The surface we are looking at belongs to adenine phosphoribosyltransferase from Betaproteobacteria. Our binder, an antibody Fv, covers a proline-rich stretch of helix, strand and loop near the target's N-terminus, together with a later helix and the C-terminal tip. The structures and outcomes we will discuss all come from computation, and none has been checked at the bench.

Here is the target: MNLLDYLPGVPDFPKPGILFRDISPLLANPAAFKETIAQLDALAKTFDYTHILGIESRGFIFGSALAHHAHKGFAIARKPNKLPLASHREQYGLEYGSDSLEIQQSTLPTNAKVLLIDDVLATGGTLIAADKLLRSAGFQVSGAITLLEIAVLNGSEQLEKNHIHHKSVLRS

And here is the starting design: VH: QVQLVQSGAEVKKPGASVKVSCKASGYIFKYVPIHWVRQAPGQGLEWMGYIFDYRRTTKYNEKFKGKATMTSDTSASTAYMELSSLRSDDTAVYYCARDHNGEGILEYWGQGTTVTVSS VL: DIVMTQSPSTLSASVGDRVTITCKASQSIGLFLAWYQQKPGKAPKLLISDAKRLQSGVPSRFSGSGSGTEFTLTISSLQPDDFATYFCQQALMTPITFGQGTKLEIK

This is the structural model for those sequences.
Amino acid sequence: MNLLDYLPGVPDFPKPGILFRDISPLLANPAAFKETIAQLDALAKTFDYTHILGIESRGFIFGSALAHHAHKGFAIARKPNKLPLASHREQYGLEYGSDSLEIQQSTLPTNAKVLLIDDVLATGGTLIAADKLLRSAGFQVSGAITLLEIAVLNGSEQLEKNHIHHKSVLRS
Amino acid sequence: QVQLVQSGAEVKKPGASVKVSCKASGYIFKYVPIHWVRQAPGQGLEWMGYIFDYRRTTKYNEKFKGKATMTSDTSASTAYMELSSLRSDDTAVYYCARDHNGEGILEYWGQGTTVTVSS
Amino acid sequence: DIVMTQSPSTLSASVGDRVTITCKASQSIGLFLAWYQQKPGKAPKLLISDAKRLQSGVPSRFSGSGSGTEFTLTISSLQPDDFATYFCQQALMTPITFGQGTKLEIK
């Protein structure tokens, strides 16, 4: 099964020069979705972690499914003002604009070792912001995994410069 | 194996129309755009547009709006490009090509269809 | 529209020569550039995507470089099979545009 066949790229969406990766066909196909989680788990097993942090919004889907499959804790990073009792915020630049992320640090145990998950690694800005957010809140970050790396955007190089060990299931 | 097979050569008179077909195999047709590219004799490559079944959209190069009409039959995994009101300067080879996952990289090409417009 | 300009239009060279073809974009396209080879009577063949990513089955004597507005295709040691026309193409946005082509001829 070639998982990339289930991830159509939508050119010039939402605006000219942007390539949107649609995960809906992959999620809707039971065999593709099962295979995706199995391959994400194979990558995750190479890290020492206790919890998965899913990044808003599509990282929630893969993060929750993986955490359930692997019997790990699950937490979320959301855009500002969407979490009750948010205690830490980090500003970052994105391909679609600048956003910041928040977590509820009280939901993670103090000894948590956190694996970051998102659907796509583009420039790496979102994952770098999440790493900074967790470290500023006092948590260990084990690394990051993604379903798809867009190699031309050099996200893996940016993660390495920020000392974030990363792996991706697919690379385009 | 990804494969694009186009319909055969056509000879037409000015004012007629022609419909070129491009049958695709080896992948999920609706999830990848099909592009059309023209090459006039001794000339370079010109992008005409794409059809993308998943989004039910077509995108045309402005130069070919009103001249070209792109359609598809998803159940037959076939894209079509129709040229109307043919003129002698519509004489060219017309290629279909498969996009690499929407990236605008034309990875697989049909063999081309020669359309000759002469009186 | 992003205008792609190739130079030279025609290049004469001998087997074994190192050749370079240049492609210039009218605005920055980052790394979103492809190179194609076309032989007479045949469809174009993708050689390089993302400015420098060599496609499977393409000989290692082909390489691409550049970013932003200036790009090069290099053939390190020209072989008889390499005499063809070469096109660059920007893949940043529609309308997709090609360079005018570079015809590589035997000297």

Binder residues carry H: for the heavy chain or L: for the light chain, and target residues have no prefix. Numbering runs sequentially along each chain.

At the start, the first two heavy-chain loops cover Y6, P8, V10, P11 and P25, with H:Y54 hydrogen bonding to D22. In CDR-H3, H:N101 pairs its backbone with that of G9, and H:E103 forms a salt bridge with R21. The light chain gathers around V152 and also reaches D12, G17 and S172. Each round makes its changes on the best design so far and is compared with it.

## Round 1: H:N101Y and L:L31I

Carrying H:N101Y and L:L31I, the modelled complex appears about as stable as the start. The tyrosine keeps asparagine's contacts with L4, G9 and R21 and adds a hydrogen bond to D5. In CDR-L1, isoleucine rests against V152 as leucine does. The extra bond brings no net gain in this pairing, so we stay with the starting design.

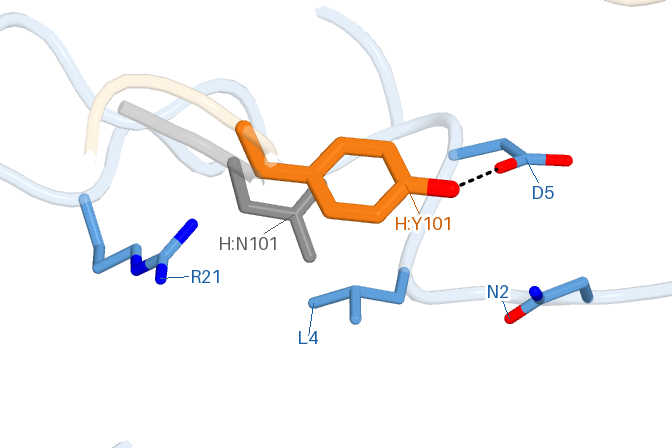
H:N101Y near N2, L4, D5 and R21, with the old side chain gray, the new one orange and target residues blue. The close-ups each come from a single predicted structure, whose polar contacts are dashed; only those that persist from model to model count as bonds in the text.

## Round 2: H:N101Y and L:F32Y

In the variant with H:N101Y and L:F32Y, the binder's predicted hold is stronger. H:Y101 lies against L4 and D5 and hydrogen bonds to N2 and D5, keeping its backbone bond to R21 but not to G9. L:Y32 still covers V152, and H:F52 gains contact with G9. Tyrosine's longer reach may help, but given round 1, we cannot credit it alone. Both changes go forward.

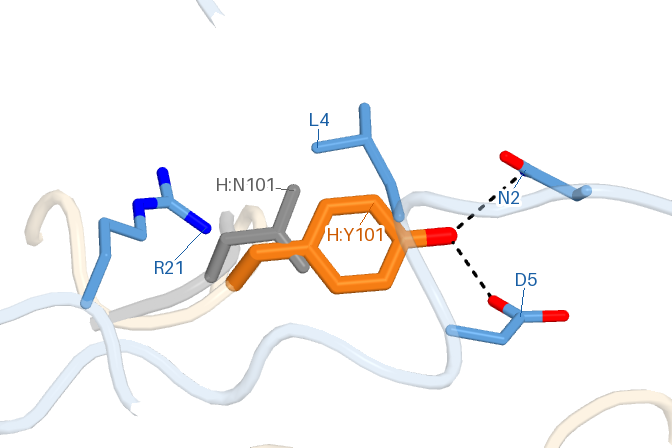
H:N101Y beside target residues N2, L4, D5 and R21.

## Round 3: H:Y54L and H:Y101F

Owing to H:Y54L and H:Y101F, the complex is predicted to weaken sharply. Beforehand, H:Y54 sits against P8 and P25 and bonds to D22, while H:Y101 bonds to N2 and D5. The variant cannot be placed reliably, so we have no new contacts to read. Neither replacement side chain can hydrogen bond, which is a plausible cause. We keep both tyrosines.

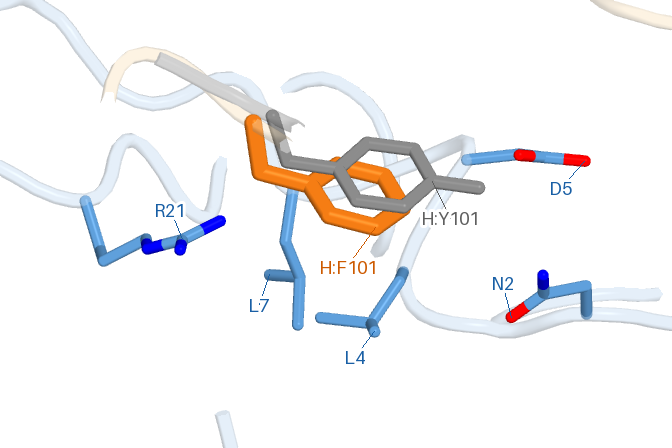
H:Y101F overlaid on the earlier pose, near N2, L4, D5 and R21.

## Round 4: H:G102L and L:T94R

With H:G102L and L:T94R, the computed complex appears far less stable than the best design so far. H:G102 only grazes G9, P11 and L19, and L:T94 in CDR-L3 hydrogen bonds to D12. No dependable arrangement emerges for the variant. Leucine may crowd the target, or arginine may be too long to reproduce threonine's bonding, despite its complementary charge.

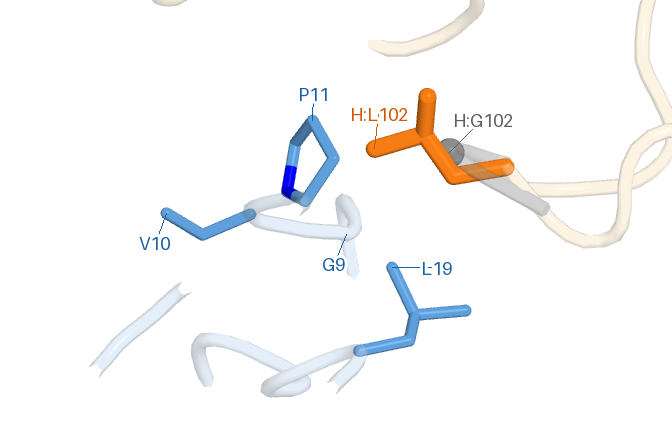
H:G102L among G9, V10, P11 and L19.

## Round 5: H:G102T and H:E103S

In the H:G102T and H:E103S variant, the expected hold on the target is much weaker. The original glutamate touches L19, pairs with R21 and hydrogen bonds to S172. The new contacts are uncertain, but serine lacks the charge for a salt bridge, and threonine puts a branched side chain where glycine has none. Either could account for the loss.

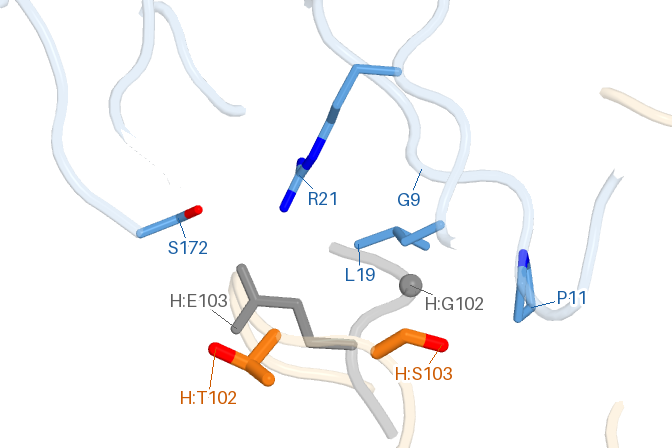
H:G102T and H:E103S overlaid on the earlier pose, with G9, P11, L19, R21 and S172.

## Round 6: H:Y31L and H:Y54H

After H:Y31L and H:Y54H, the modelled complex holds together about as before. In CDR-H1, leucine covers P8 and P25 as tyrosine does, suggesting that these prolines mainly need a nonpolar partner. Histidine gives up some packing, including that on P25, but retains P8 and the hydrogen bond to D22. With no advantage, neither change goes forward.

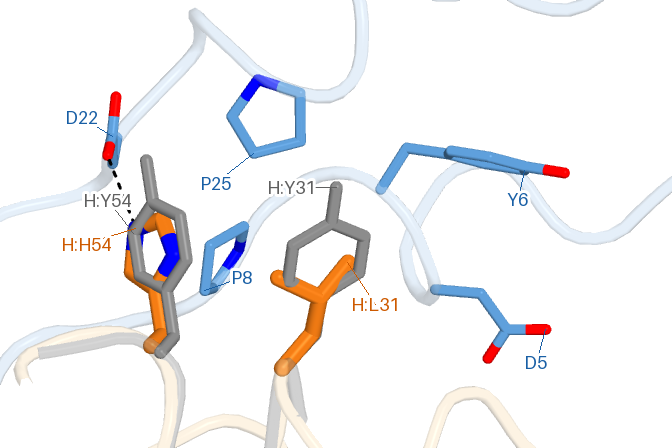
H:Y54H and H:Y31L facing D5, Y6, P8, D22 and P25.

## Round 7: H:I28W and H:Y54R

Carrying H:I28W and H:Y54R, the complex is predicted to be far less stable, and its geometry is unresolved. Tryptophan may be too bulky where H:I28 meets Y6. You might expect arginine to suit the acidic D22, but a flexible, charged chain may be a poor substitute for a ring lying against P8 and P25.

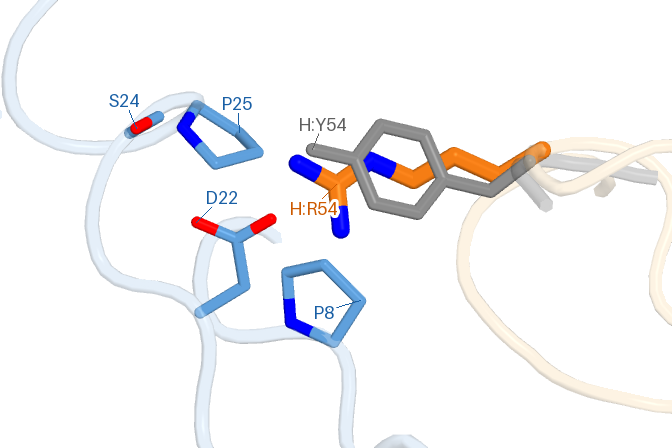
H:Y54R overlaid on the earlier pose, beside P8, D22, S24 and P25.

## Round 8: H:G104L and H:I105V

In the variant with H:G104L and H:I105V, the computed hold is stronger. Neither original CDR-H3 residue makes a lasting contact with the target. Now H:L104 rests on P11, while H:V105 still has no consistent partner there. Covering more of the nonpolar proline ring is the likely benefit, although valine could contribute by shaping the loop. Both changes join the best design so far.

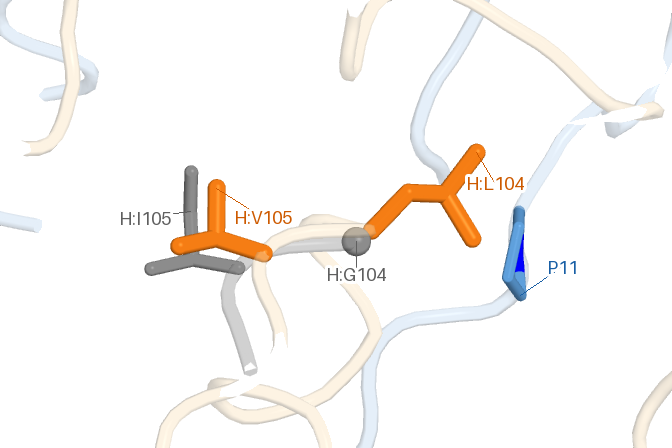
H:G104L and H:I105V with target residue P11.

## Round 9: H:F52W and H:Y101V

Owing to H:F52W and H:Y101V, the complex is expected to weaken greatly. Going in, H:F52 lies along G9 and V10, and H:Y101 engages L4 and D5, with backbone bonds to R21 and, once again, G9. We get no trustworthy placement afterwards. Tryptophan may overfill the space beside the strand, and valine cannot supply tyrosine's hydrogen bond to D5.

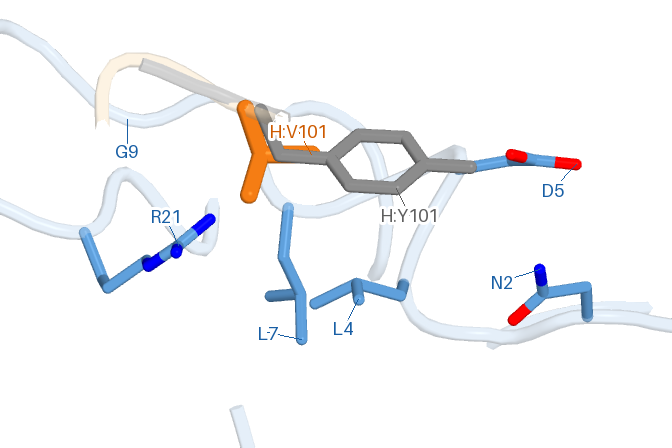
H:Y101V overlaid on the earlier pose, near L4, D5, G9 and R21.

## Round 10: H:I28V and L:T94K

With H:I28V and L:T94K, the modelled complex appears much less stable than the best design so far. Valine trims the side chain that meets Y6, and lysine replaces the threonine bonded to D12. The new contacts cannot be read with confidence. Alongside round 4, this suggests that long, positive residues fit poorly at L:94, though neither round isolates that change.

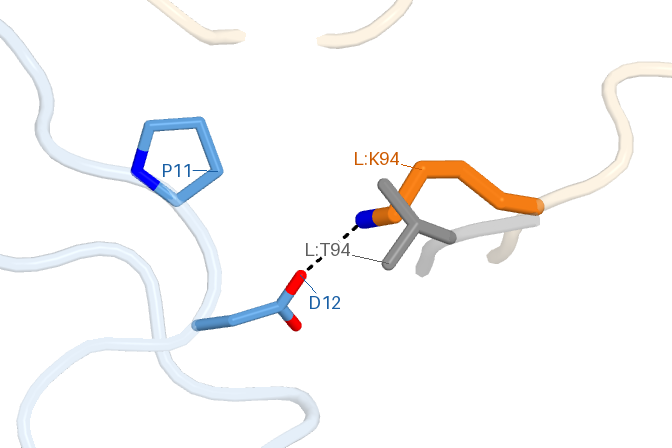
L:T94K next to P11 and D12.

## Round 11: H:Y50W and H:Y101E

In the H:Y50W and H:Y101E variant, the predicted hold is far weaker, with no convincing fit to the target. H:Y50 normally sits on P11, where a larger ring may clash. Glutamate, meanwhile, removes the ring that covers L4 and D5 and could be repelled by the negative charge of D5.

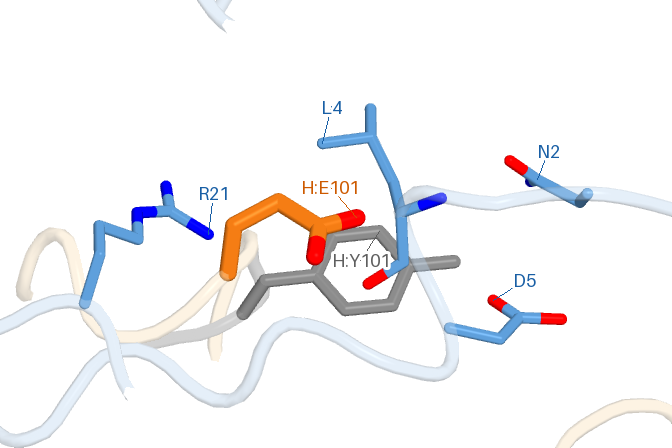
H:Y101E with N2, L4, D5 and R21.

## Round 12: H:Y54K and H:L104Y

Through H:Y54K and H:L104Y, the computed complex weakens markedly, and the binder's position becomes uncertain. Like arginine earlier, lysine offers D22 a charge but leaves P8 and P25 without an aromatic partner. Tyrosine may also be too large for leucine's place on P11. We cannot separate these possibilities.

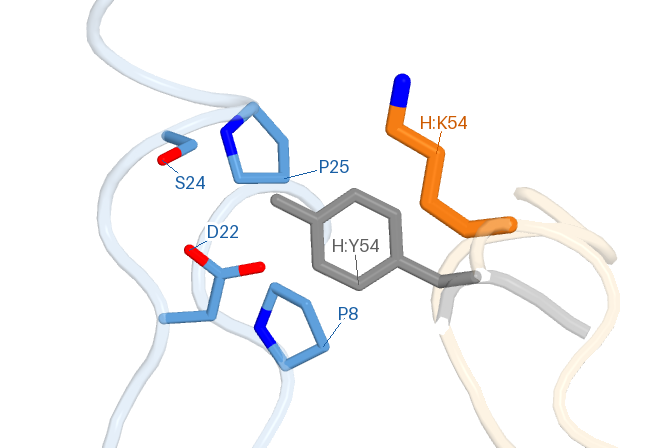
H:Y54K beside P8, D22, S24 and P25.

## Round 13: H:G102P and L:D50G

Carrying H:G102P and L:D50G, the predicted complex appears far less stable. Without a reliable structure, we can only reason from the old contacts. Proline restricts the backbone where glycine skims G9, P11 and L19, and so may distort CDR-H3. The other change removes a CDR-L2 side chain that leans on V152.

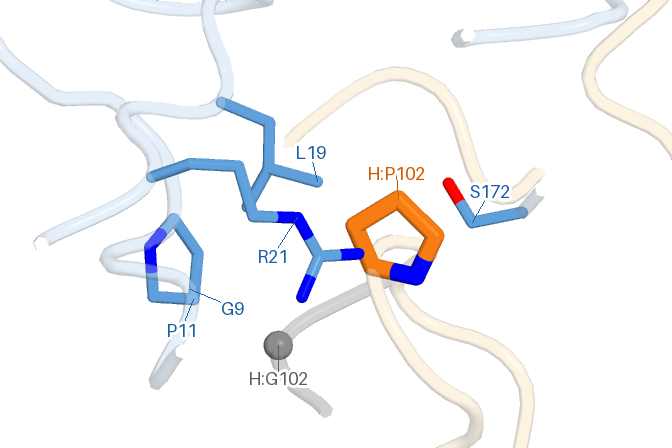
H:G102P overlaid on the earlier pose, among G9, P11, L19, R21 and S172.

## Round 14: H:K30A and L:Y32L

In the variant with H:K30A and L:Y32L, the modelled hold is essentially unchanged. Neither lysine nor alanine at H:30 engages the target consistently. Leucine takes over tyrosine's contact with V152, suggesting that this nonpolar spot does not require a ring. Elsewhere, H:E103 loses its packing against S172. We keep the design from round 8.

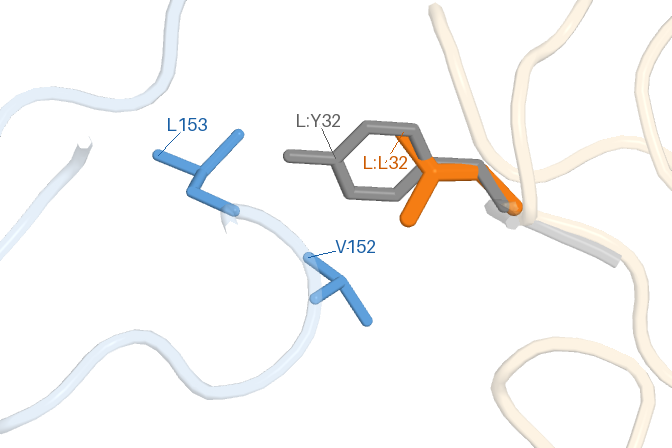
L:Y32L with V152 and L153.

## Round 15: H:Y101Q and H:E103V

Owing to H:Y101Q and H:E103V, the complex is predicted to weaken severely, and here we can inspect the new contacts. Glutamine retains L4 and G9 and adds a bond to the L4 backbone, but loses D5 and the backbone bond to R21. Valine keeps only L19, giving up S172 and the salt bridge. Both positions therefore let go of R21, which probably contributes to the drop.

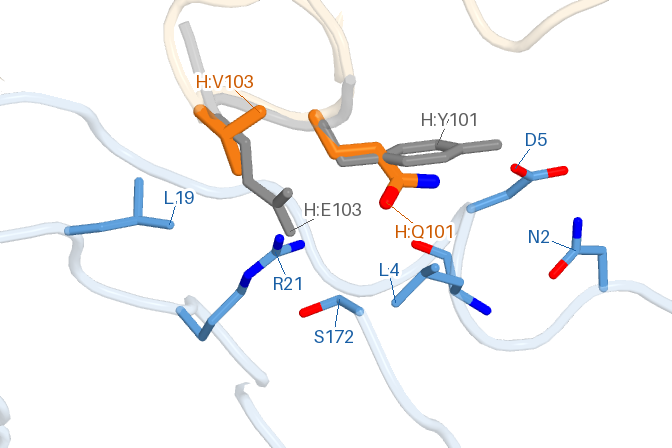
H:Y101Q and H:E103V near L4, D5, L19, R21 and S172.

## Round 16: H:H100Y and L:M93I

With H:H100Y and L:M93I, the computed complex appears less stable than the best design so far. Histidine brushes L4 and R21, whereas tyrosine brushes only L4. Isoleucine preserves methionine's contacts with P16 and G17, but neighbouring L:L92 loses G17. These small differences do not clearly explain the decline.

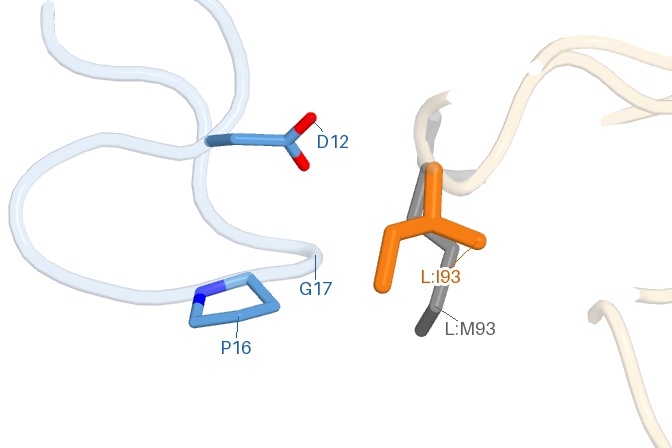
L:M93I beside D12, P16 and G17.

## What this surface asks for

The best design overall comes from round 8 and carries H:N101Y, H:G104L, H:I105V and L:F32Y. It ranks far above the start in the predictions, although confidence in its interface is only moderate.

Here is its sequence: VH: QVQLVQSGAEVKKPGASVKVSCKASGYIFKYVPIHWVRQAPGQGLEWMGYIFDYRRTTKYNEKFKGKATMTSDTSASTAYMELSSLRSDDTAVYYCARDHYGELVLEYWGQGTTVTVSS VL: DIVMTQSPSTLSASVGDRVTITCKASQSIGLYLAWYQQKPGKAPKLLISDAKRLQSGVPSRFSGSGSGTEFTLTISSLQPDDFATYFCQQALMTPITFGQGTKLEIK

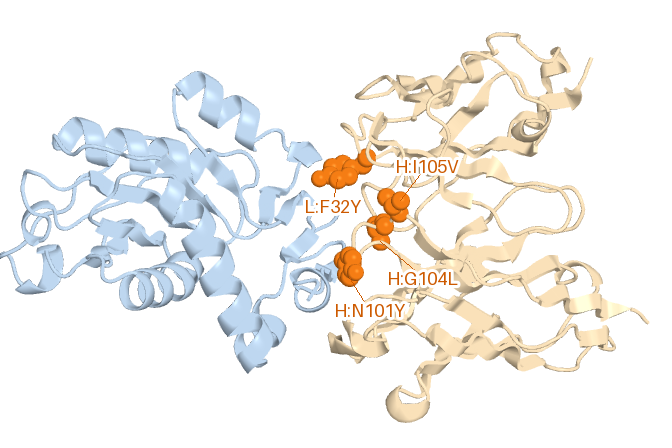
The whole final complex, with the target pale blue, the binder pale orange and side chains that differ from the start as orange spheres.

So what do the predictions favour? Every round pairs its changes, so our reading of single positions is an inference. In CDR-H3, they favour tyrosine at H:101 to cover L4 and bond to D5, glycine at H:102 where the loop passes close to the target, glutamate at H:103 for R21, and leucine at H:104 on P11.

Around that loop, they favour a hydrogen-bonding ring at H:54 for P8 and D22, the existing aromatics H:Y50 and H:F52 along the strand, and a small polar threonine at L:94 for D12. There seems to be more freedom at H:31, L:31 and L:32, provided the side chain offers nonpolar surface to the prolines or V152.

The predictions argue against replacing H:G102, removing the charge at H:103, putting long positive side chains at H:54 or L:94, and enlarging the heavy-chain contacts to tryptophan. They favour snug nonpolar cover for this target's prolines, with well-placed polar partners for D5, D12, R21 and D22.